What makes an antibody better against a DUF6894 domain-containing protein

The target is a DUF6894 domain-containing protein from Devosia: MPTYYFNVRQVNGTTTNETYAAEFADDEAARQEAGVAIAEMGRDTASLVGAMEFEVVVTTMNGHEIARRWARFVADDYR
The starting antibody, heavy and light variable chains, each numbered sequentially from its first residue: VH: EVQLQESGPSLVKPSQTLSLTCSVTGDPITFYEWSWIRKFPGNKLEYMGYIAPIGLTGYHPSLKSRISITRDTSKNQYYLQLNSVTTEDTATYYCARNGFEYWGQGTSVTVSS VL: DIVLTQSPATLSVTPGDSVSLSCRASQSVSDNLHWYQQKSHESPRLLIKYASELASGIPSRFSGSGSGTDFTLSINSVETEDFGMYFCQQSNTRPYTFGGGTKLEIK

Structure prediction before any mutation:
Amino acid sequence: MPTYYFNVRQVNGTTTNETYAAEFADDEAARQEAGVAIAEMGRDTASLVGAMEFEVVVTTMNGHEIARRWARFVADDYR
Amino acid sequence: EVQLQESGPSLVKPSQTLSLTCSVTGDPITFYEWSWIRKFPGNKLEYMGYIAPIGLTGYHPSLKSRISITRDTSKNQYYLQLNSVTTEDTATYYCARNGFEYWGQGTSVTVSS
Amino acid sequence: DIVLTQSPATLSVTPGDSVSLSCRASQSVSDNLHWYQQKSHESPRLLIKYASELASGIPSRFSGSGSGTDFTLSINSVETEDFGMYFCQQSNTRPYTFGGGTKLEIK
């Protein structure tokens, strides 16, 4: 199974950036995984105050970008 | 504030599977990378593996054939499963958030007949 | 795997002494080297991150230096609460690895 690289950038007061390698059957399976990941991160923002950004970029072993998923979550409380 | 708590058996027989739970409060586990680390008798620390914010896992090569790290995001818990244990797996097991400012208290596991 | 070699294995000192602990990496880890203290029956406590940044809540008598392969943790005027184990850890290359530790003990 081909290897794909998932670069995960997260901004939550500070910026973190990490690349994860994983094997998937094909490009579409890797793209779907990135979409699932962004959706799962979004589900957990219910208690967020402020802002959080997530970005997942998927590349092949040859460095070709095949997907980019990005989300920003903002929660402002007023009193 | 982030808190981590390990739970599971303190005694496991050789050839069985060691299963541990890390319960996390304070942050959603989907926002960070979470790890399992163990400390052997004699004070040697080993980074066993991780689960990424995106749910992907990575394992120490020496453990790859028998380790599994999973999570349940609805319970805000992540898990260690270590198959086919031997007495050499006797250690204190810690869960930790990557960046390693936050650790659980550790749980002592003895592998013995 | 990147091997981290800590020396000395044991360091016996009197409170008030100043000490330096060494961590040497088998290949460059840039500044991705962190230091931990672990007292008996406690979890590891982060002291220094990225070779030289003092972690939150850590007394200023702790300092770190180095880059690449050679790193030093310094404790200026050791206090009785400082005795215990000290570990270095690298986060440059997976799998992350720890050094074998230095035991700081009372003379």
């Amino acid at each position: 199974m081909p290897t794909y690289y998932f670069n995960v950038r997260q901004v939550n007061g500070t910026t973190t950036n990490e690349t994860y390698a994983a094997e998937f059957a094909d490009d579409e399976a890797a793209r779907q995984e990135a979409g699932v990941a962004i959706a799962e991160m979004g589900r957990d923002t219910a208690s967020l105050v402020g802002a959080m950004e997530f970005e997942v970029v998927v590349t092949t072993m040859n460095g070709h970008e095949i997907a980019r998923r990005w989300a920003r979550f903002v929660a402002d409380d007023y009193r | 504030e982030v808190q981590l708590q390990e739970s599971g058996p303190s005694l496991v027989k050789p050839s069985q599977t060691l299963s541990l739970t890390c319960s996390v409060t304070g942050d959603p586990i989907t926002f960070y990378e979470w790890s399992w680390i163990r400390k052997f008798p004699g004070n040697k620390l080993e980074y066993m593996g991780y689960i990424a914010p995106i749910g992907l896992t990575g394992y120490h090569p020496s453990l790859k054939s028998r380790i599994s790290i999973t999570r349940d995001t609805s319970k805000n818990q992540y898990y260690l499963q270590l198959n086919s244990v031997t007495t050499e797996d006797t250690a204190t097991y810690y869960c930790a958030r990557n960046g390693f400012e936050y650790w659980g208290q550790g749980t002592s596991v003895t592998v013995s007949s | 795997d990147i091997v981290l070699t800590q020396s000395p294995a044991t360091l016996s000192v009197t409170p008030g002494d100043s000490v330096s602990l060494s961590c040497r990496a088998s290949q460059s880890v840039s500044d991705n080297l962190h230091w931990y203290q672990q007292k008996s029956h406690e979890s590891p406590r982060l002291l220094i991150k990225y070779a030289s940044e003092l972690a939150s809540g850590i007394p200023s008598r702790f300092s770190g230096s180095g880059s690449g392969t050679d790193f030093t943790l310094s404790i200026n005027s050791v206090e009785t609460e400082d005795f215990g184990m000290y570990f270095c850890q690298q986060s440059n290359t997976r799998p992350y690895t720890f050094g074998g530790g230095t035991k700081l003990e009372i003379k």
Everything below, structures and outcomes alike, comes from computational predictions of the complex judged at the binding interface, not from measurement.

Problem: Begin with two hydrophobic side chains on the heavy chain, in the joint trial F31I/I54V. F31, in CDR-H1, lies against the target's D44, T45, M52 and F54, and its backbone hydrogen-bonds to the target's Q10. I54, in CDR-H2, sits among the target's F6, V8, Y20 and A37. Both mutations keep the side chain greasy but change its shape or trim it. Does F31I/I54V improve complementarity at the interface with the target?

Solution: No, binding is predicted to worsen, and by a wide margin. The starting design remains the current lead. The model finds no trustworthy placement for the variant, so there are no new contacts to read. Isoleucine lacks the flat aromatic ring of F31, and valine is smaller than I54, so lost packing is a plausible reason. With both changed at once, this trial cannot say which matters more.

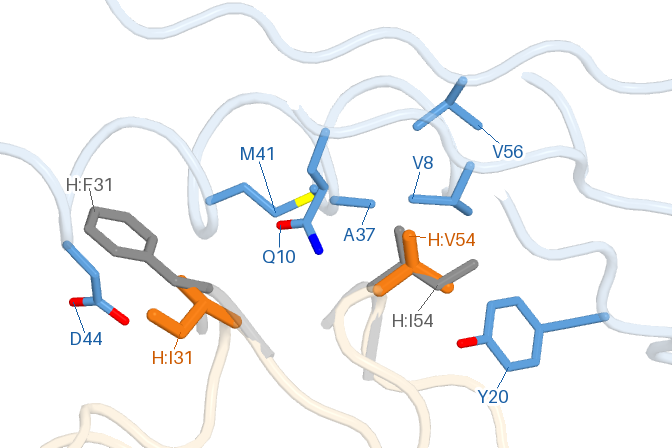
Heavy-chain F31I and I54V, with the old side chains in gray, the new ones in orange and target residues including V8, Q10, Y20, A37 and D44 in blue. Each close-up shows one of several predicted models, with close polar atoms joined by dashes; some don't hold up in repeat predictions, and the text doesn't count them.

Problem: Next comes a residue that does not reach the target. Heavy I29, in CDR-H1, has no steady contact with it, but it is a close neighbor of T30 and F31, which do. The mutation is I29L, which moves a branch in the side chain without changing its greasy character. Should I expect I29L to leave binding to the target intact, or change it?

Solution: Change it, for the better, according to the prediction. I29L becomes part of the current lead. L29 still makes no steady contact of its own, but the neighboring T30 now also rests against the target's M41. The benefit may come through a small shift in the loop, though the contacts do not prove it.

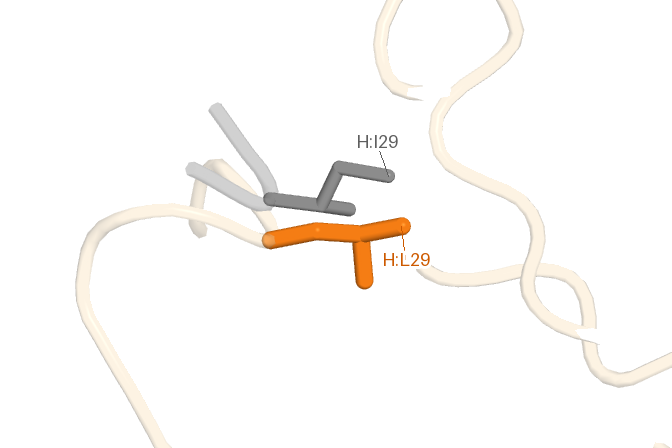
Heavy-chain I29L, with no target residue close enough to be drawn.

Problem: Heavy A52, in CDR-H2, lies against the target's Y20, an aromatic residue on a strand. The mutation A52S adds one hydroxyl group to a very small side chain. What would you expect if A52S were applied to the binder and then tested against the target?

Solution: Expect stronger binding, probably; the predicted gain is a plain one, and A52S joins the current lead. S52 keeps the contact with Y20. Nearby, the backbone hydrogen bond to the target's Q10 is now made by T30 instead of F31. Serine is still small enough to sit against the tyrosine, which may be why the change is accepted, but the contacts do not fully explain the improvement.

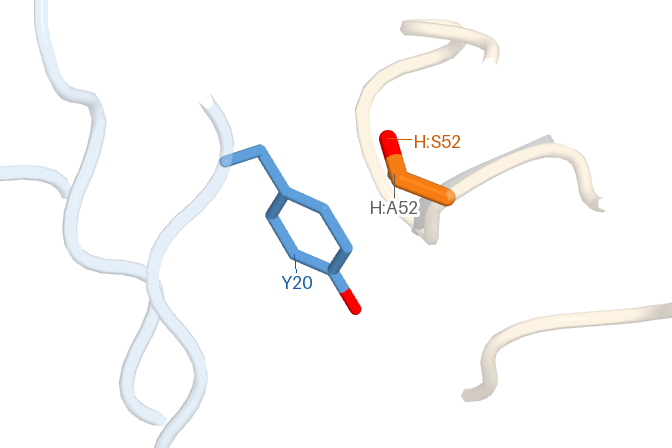
Heavy-chain A52S beside the target's Y20.

Problem: Now T30Y/Y50G, both on the heavy chain. T30, in CDR-H1, touches the target's E40, M41 and D44, hydrogen-bonds to D44, and makes the backbone bond to Q10. Y50, in CDR-H2, lies against the target's Y20. One mutation puts a large ring where a small side chain was; the other removes a ring altogether. Does T30Y/Y50G improve complementarity at the interface with the target?

Solution: No, binding is predicted to worsen greatly, and the current lead stands. The model cannot place this variant reliably, so its contacts are unknown. Crowding at position 30 and an empty space beside Y20 are both reasonable suspicions, and the trial does not separate them.

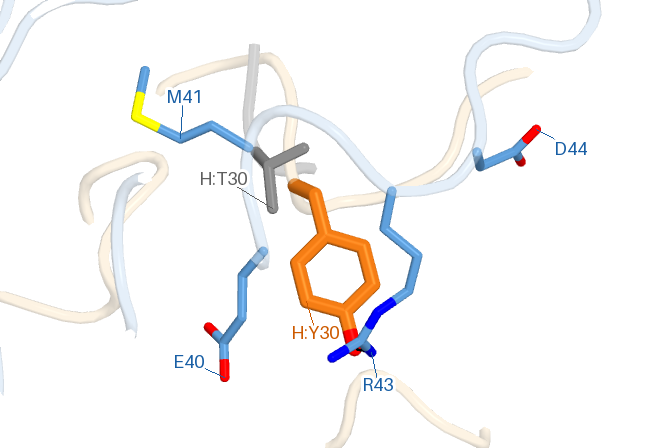
Heavy-chain T30Y near the target's E40, M41, R43 and D44.

Problem: Position 50 returns, with a different partner: Y50F/N98K, again on the heavy chain. Y50 rests against the target's Y20. N98, in CDR-H3, has no steady contact with the target. The first mutation removes a hydroxyl but keeps the ring; the second introduces a positive charge. Should I expect Y50F/N98K to leave binding to the target intact, or change it?

Solution: Change it, for the better, the model predicts, and both mutations enter the current lead. F50 keeps its place against Y20, while K98 forms a salt bridge with the target's E18. Opposite charges attract, so the new salt bridge is a likely contributor, but the two mutations came together and neither can claim the gain alone.

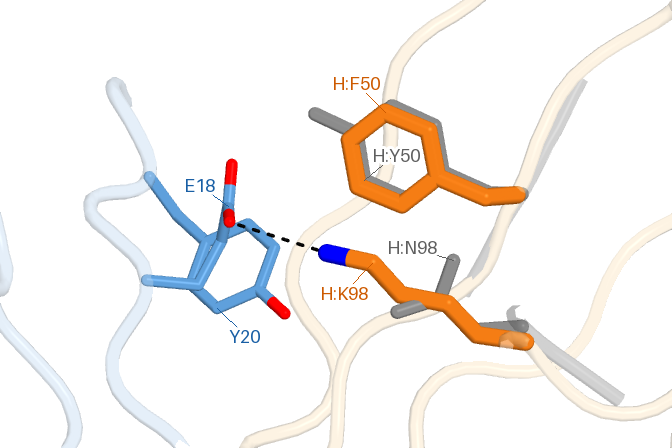
Heavy-chain Y50F and N98K near the target's E18 and Y20.

Problem: Consider T30H/L56V on the heavy chain. T30 still holds the target's E40, M41 and D44, with its hydrogen bond to D44 and its backbone bond to Q10. L56, in CDR-H2, nestles against the target's F6, Y20 and A22. What would you expect if T30H/L56V were applied to the binder and then tested against the target?

Solution: Expect much weaker binding, likely, so the current lead is unchanged. H30 still touches E40, M41 and D44, but the hydrogen bond to D44 is gone and the backbone bond to Q10 passes to F31. V56 keeps Y20 and A22 but no longer reaches F6, and the neighboring P53 loses Q10. Valine's shorter side chain may explain the missing F6 contact; how the harm divides between the two mutations remains open.

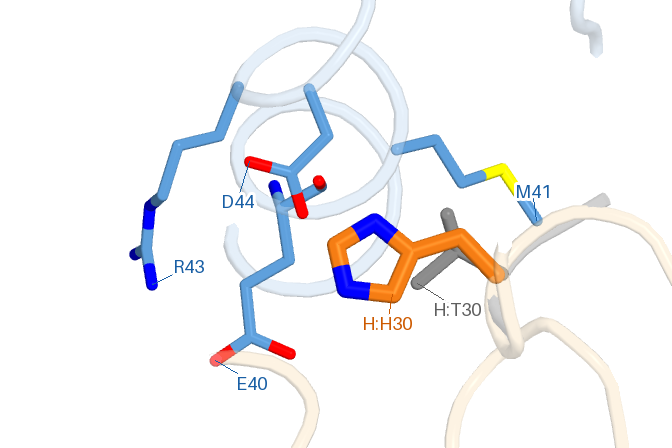
Heavy-chain T30H near the target's E40, M41, R43 and D44.

Problem: What does T30 contribute by itself? The mutation T30A strips away its hydroxyl and one methyl group, in a residue that touches E40, M41 and D44 and hydrogen-bonds to D44. Does T30A improve complementarity at the interface with the target?

Solution: No, binding is predicted to worsen, again by a large amount, and the current lead stays. A30 touches only D44, without the hydrogen bond. F31 takes over the backbone bond to Q10, P28 and P53 lose their contacts with D44 and Q10, and heavy E33 comes close to the target's E18, a residue of the same charge. Alanine cannot make the side-chain hydrogen bond that threonine makes, which probably accounts for part of the loss.

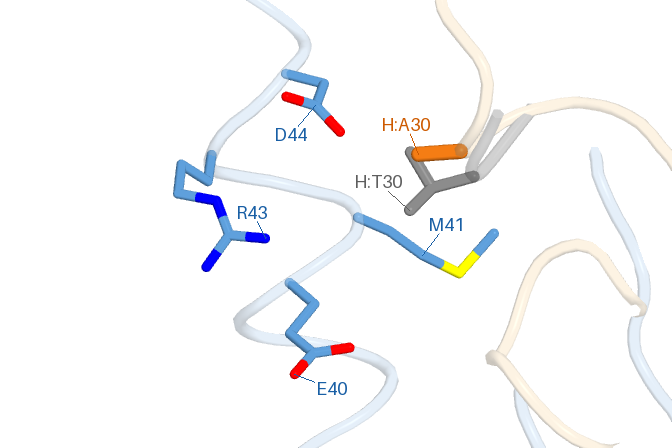
Heavy-chain T30A near the target's E40, M41, R43 and D44.

Problem: Heavy P53, in CDR-H2, rests against the target's Q10 and Y20. The mutation P53V replaces a rigid ring with a branched, still hydrophobic side chain. Should I expect P53V to leave binding to the target intact, or change it?

Solution: Change it, for the worse, and strongly so in the prediction. The current lead keeps P53. V53 turns up against the target's V8, having left Q10 and Y20. I54 moves onto Y20, and the backbone bond to Q10 shifts from T30 to F31. Valine lacks proline's rigid ring, so the loop may settle differently.

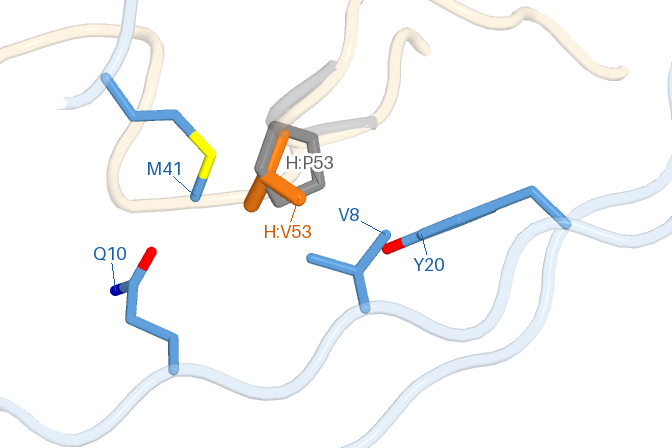
Heavy-chain P53V near the target's V8, Q10, Y20 and M41.

Problem: F31 now lies against the target's D44, T45, L48, M52 and F54. The mutation F31W keeps an aromatic side chain but makes it larger and gives it a polar NH group. What would you expect if F31W were applied to the binder and then tested against the target?

Solution: Expect weaker binding, likely, though the predicted loss is less severe than in the preceding trial. The current lead keeps F31. W31 gains a side-chain hydrogen bond to the backbone of M41 and takes the backbone bond to Q10 from T30. It still touches D44, T45, M52 and F54, but not L48. The larger ring system may fit this pocket less well, so that an added hydrogen bond does not repay the cost.

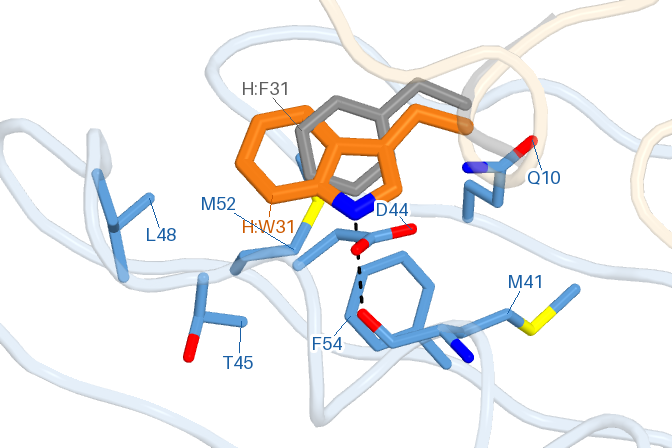
Heavy-chain F31W among target residues including Q10, M41, D44, L48, M52 and F54.

Problem: Heavy E33, in CDR-H1, hydrogen-bonds to the target's Y20. The acidic E18 is nearby, so a positive charge here might look attractive. The mutation is E33K. Does E33K improve complementarity at the interface with the target?

Solution: No, binding is predicted to worsen by a wide margin, and E33 stays in the current lead. The variant has no dependable modelled position, so the fate of the bond to Y20 cannot be read. Charge attraction to E18 alone would have favored lysine; its longer, flexible side chain may simply not suit the space, but the contacts leave this unexplained.

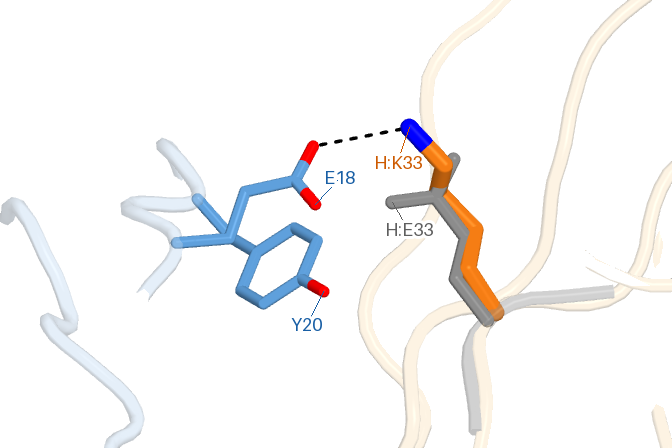
Heavy-chain E33K near the target's E18 and Y20.

Problem: Return to I54 of the heavy chain, which sits against the target's F6, V8 and A37. The mutation I54Y brings in a large aromatic ring with a hydroxyl group. Should I expect I54Y to leave binding to the target intact, or change it?

Solution: Change it, for the worse, with a large predicted loss; the current lead retains I54. The model gives no reliable arrangement for Y54. Tyrosine is much bulkier than isoleucine, so a clash in this hydrophobic spot is the likeliest reading.

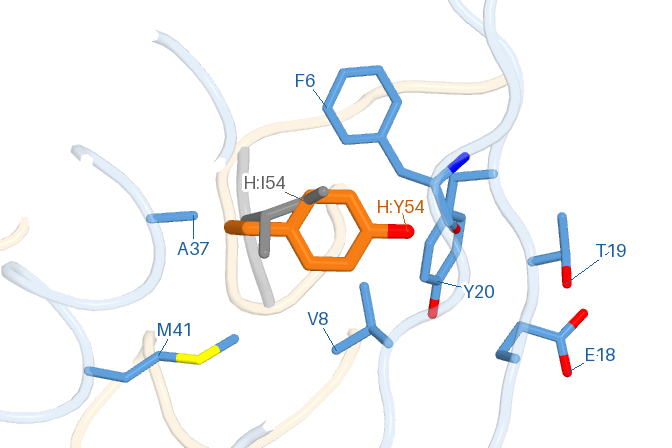
Heavy-chain I54Y laid onto the earlier design's pose, near target residues including F6, V8, Y20 and A37.

Problem: P53 touches Q10 and Y20. If a hydrophobic side chain is not the only option, what about a polar one? The mutation P53N offers an amide that can hydrogen-bond. What would you expect if P53N were applied to the binder and then tested against the target?

Solution: Expect far weaker binding, likely, and no change to the current lead. N53 does hydrogen-bond to Q10 and also touches M41, but it gives up Y20. I54 now meets M41 as well, and F31 takes the backbone bond to Q10 from T30. Like valine, asparagine lacks proline's rigid ring, and the new hydrogen bond does not appear to compensate.

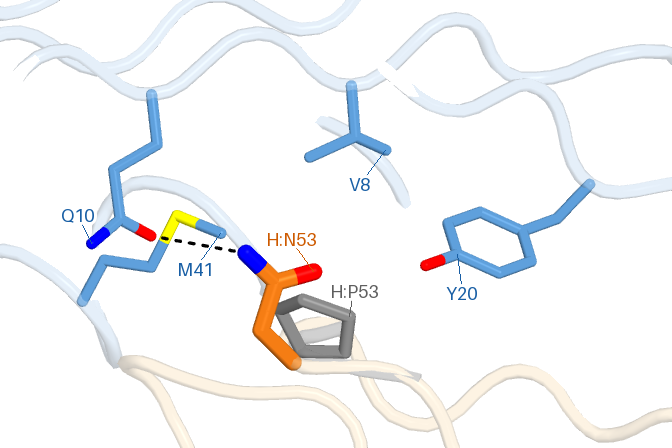
Heavy-chain P53N near the target's V8, Q10, Y20 and M41.

Problem: Take T30D/L56K on the heavy chain. T30 sits by the target's acidic E40 and D44, with M41 between them in sequence. L56 lies against F6, Y20 and A22. Each mutation introduces a charge. Does T30D/L56K improve complementarity at the interface with the target?

Solution: No, binding is predicted to worsen markedly, and the current lead holds. No confident contacts emerge for either new residue. An aspartate facing E40 and D44 should be repelled, and a lysine is a poor match for a greasy patch; either could be to blame, or both.

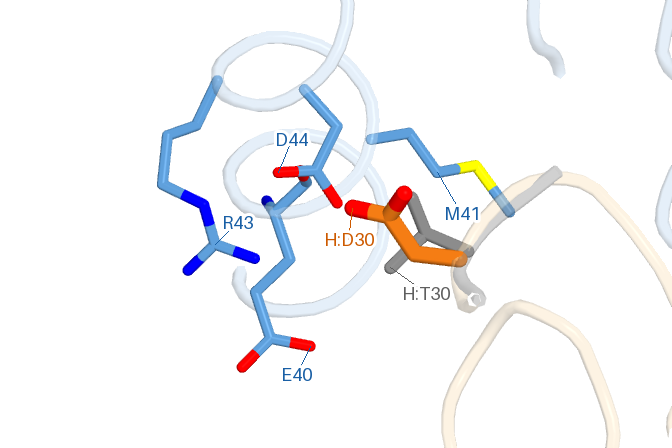
Heavy-chain T30D laid onto the earlier design's pose, near the target's E40, M41, R43 and D44.

Problem: Then reverse the charge. T30K places a positive side chain beside E40 and D44, in place of the small threonine with its hydrogen bond to D44. Should I expect T30K to leave binding to the target intact, or change it?

Solution: Change it, for the worse, and by a large predicted margin. T30 remains in the current lead. K30 does form a salt bridge with D44, and its side chain hydrogen-bonds to the backbone of E40. But M41 is no longer touched, heavy R71 loses its salt bridge with E40, P28 and P53 lose their contacts with D44 and Q10, and the backbone bond to Q10 moves to F31. The long lysine seems to gain its own contacts at its neighbors' expense.

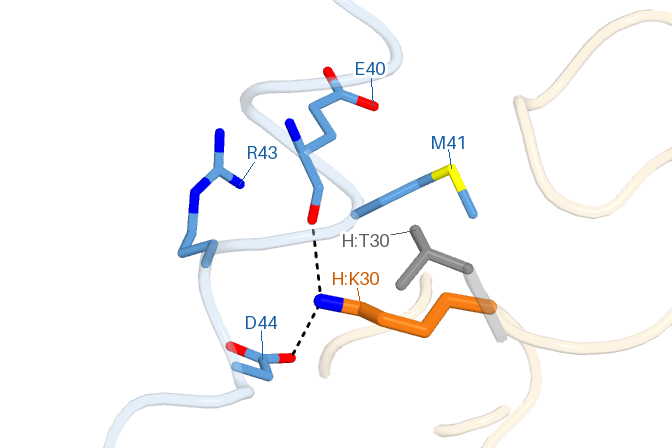
Heavy-chain T30K near the target's E40, M41, R43 and D44.

Problem: I54V has appeared before, but only beside F31I. Here it stands alone, on the current lead, where I54 touches F6, V8 and A37. The mutation removes a single methyl group. What would you expect if I54V were applied to the binder and then tested against the target?

Solution: Expect roughly unchanged binding, by the prediction; the current lead keeps I54. V54 still touches V8 and A37 but loses F6, and heavy E33 comes near the like-charged E18. Valine is close enough in size and character to be tolerated. This also casts suspicion on F31I for the earlier joint loss, though that trial used a different background.

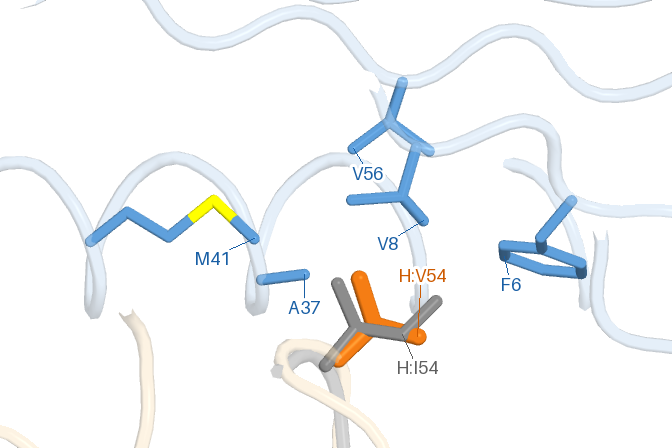
Heavy-chain I54V near the target's F6, V8, A37, M41 and V56.

The overall best design is therefore the current lead carrying heavy I29L, A52S, Y50F and N98K, predicted to be far better than the start: VH: EVQLQESGPSLVKPSQTLSLTCSVTGDPLTFYEWSWIRKFPGNKLEYMGFISPIGLTGYHPSLKSRISITRDTSKNQYYLQLNSVTTEDTATYYCARKGFEYWGQGTSVTVSS VL: DIVLTQSPATLSVTPGDSVSLSCRASQSVSDNLHWYQQKSHESPRLLIKYASELASGIPSRFSGSGSGTDFTLSINSVETEDFGMYFCQQSNTRPYTFGGGTKLEIK

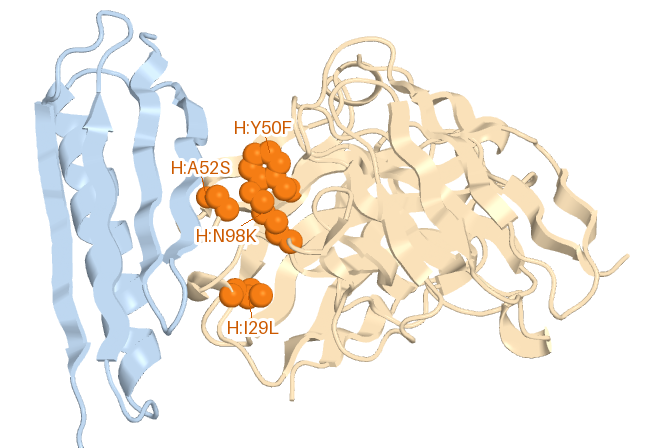
The whole final complex, target in pale blue and binder in pale orange, with the side chains that differ from the start shown as orange spheres.

What, then, does this target want from a binder? The predictions favor a heavy chain that does most of the work. At position 30 they favor threonine, small and able to hydrogen-bond to D44: alanine and lysine each fail alone, and tyrosine, histidine and aspartate fail in company. At 31 they favor phenylalanine against D44, T45, L48, M52 and F54; tryptophan is worse, and isoleucine is suspect. Position 33 should keep its glutamate, which bonds to Y20, rather than take lysine.

In CDR-H2, keep proline at 53, since neither valine nor asparagine replaces it. Position 54 wants a compact, branched hydrophobic side chain: isoleucine or valine, not tyrosine. Leucine at 56 suits the greasy patch of F6, Y20 and A22, though its replacements were tried only alongside changes at 30. Serine at 52 is favored over alanine, and an aromatic ring at 50 looks sensible beside Y20, with the doubt that its mutations were always paired.

Around the edge, charge helps when it finds an opposite partner. The target's E18 is met by heavy K98 and light R94, and E40 by heavy R71, although K98 was never tested apart from F50. Avoid bulk in the tight spots, avoid negative charge beside E40 and D44, and do not assume that one new hydrogen bond or salt bridge will pay for disturbing its neighbors.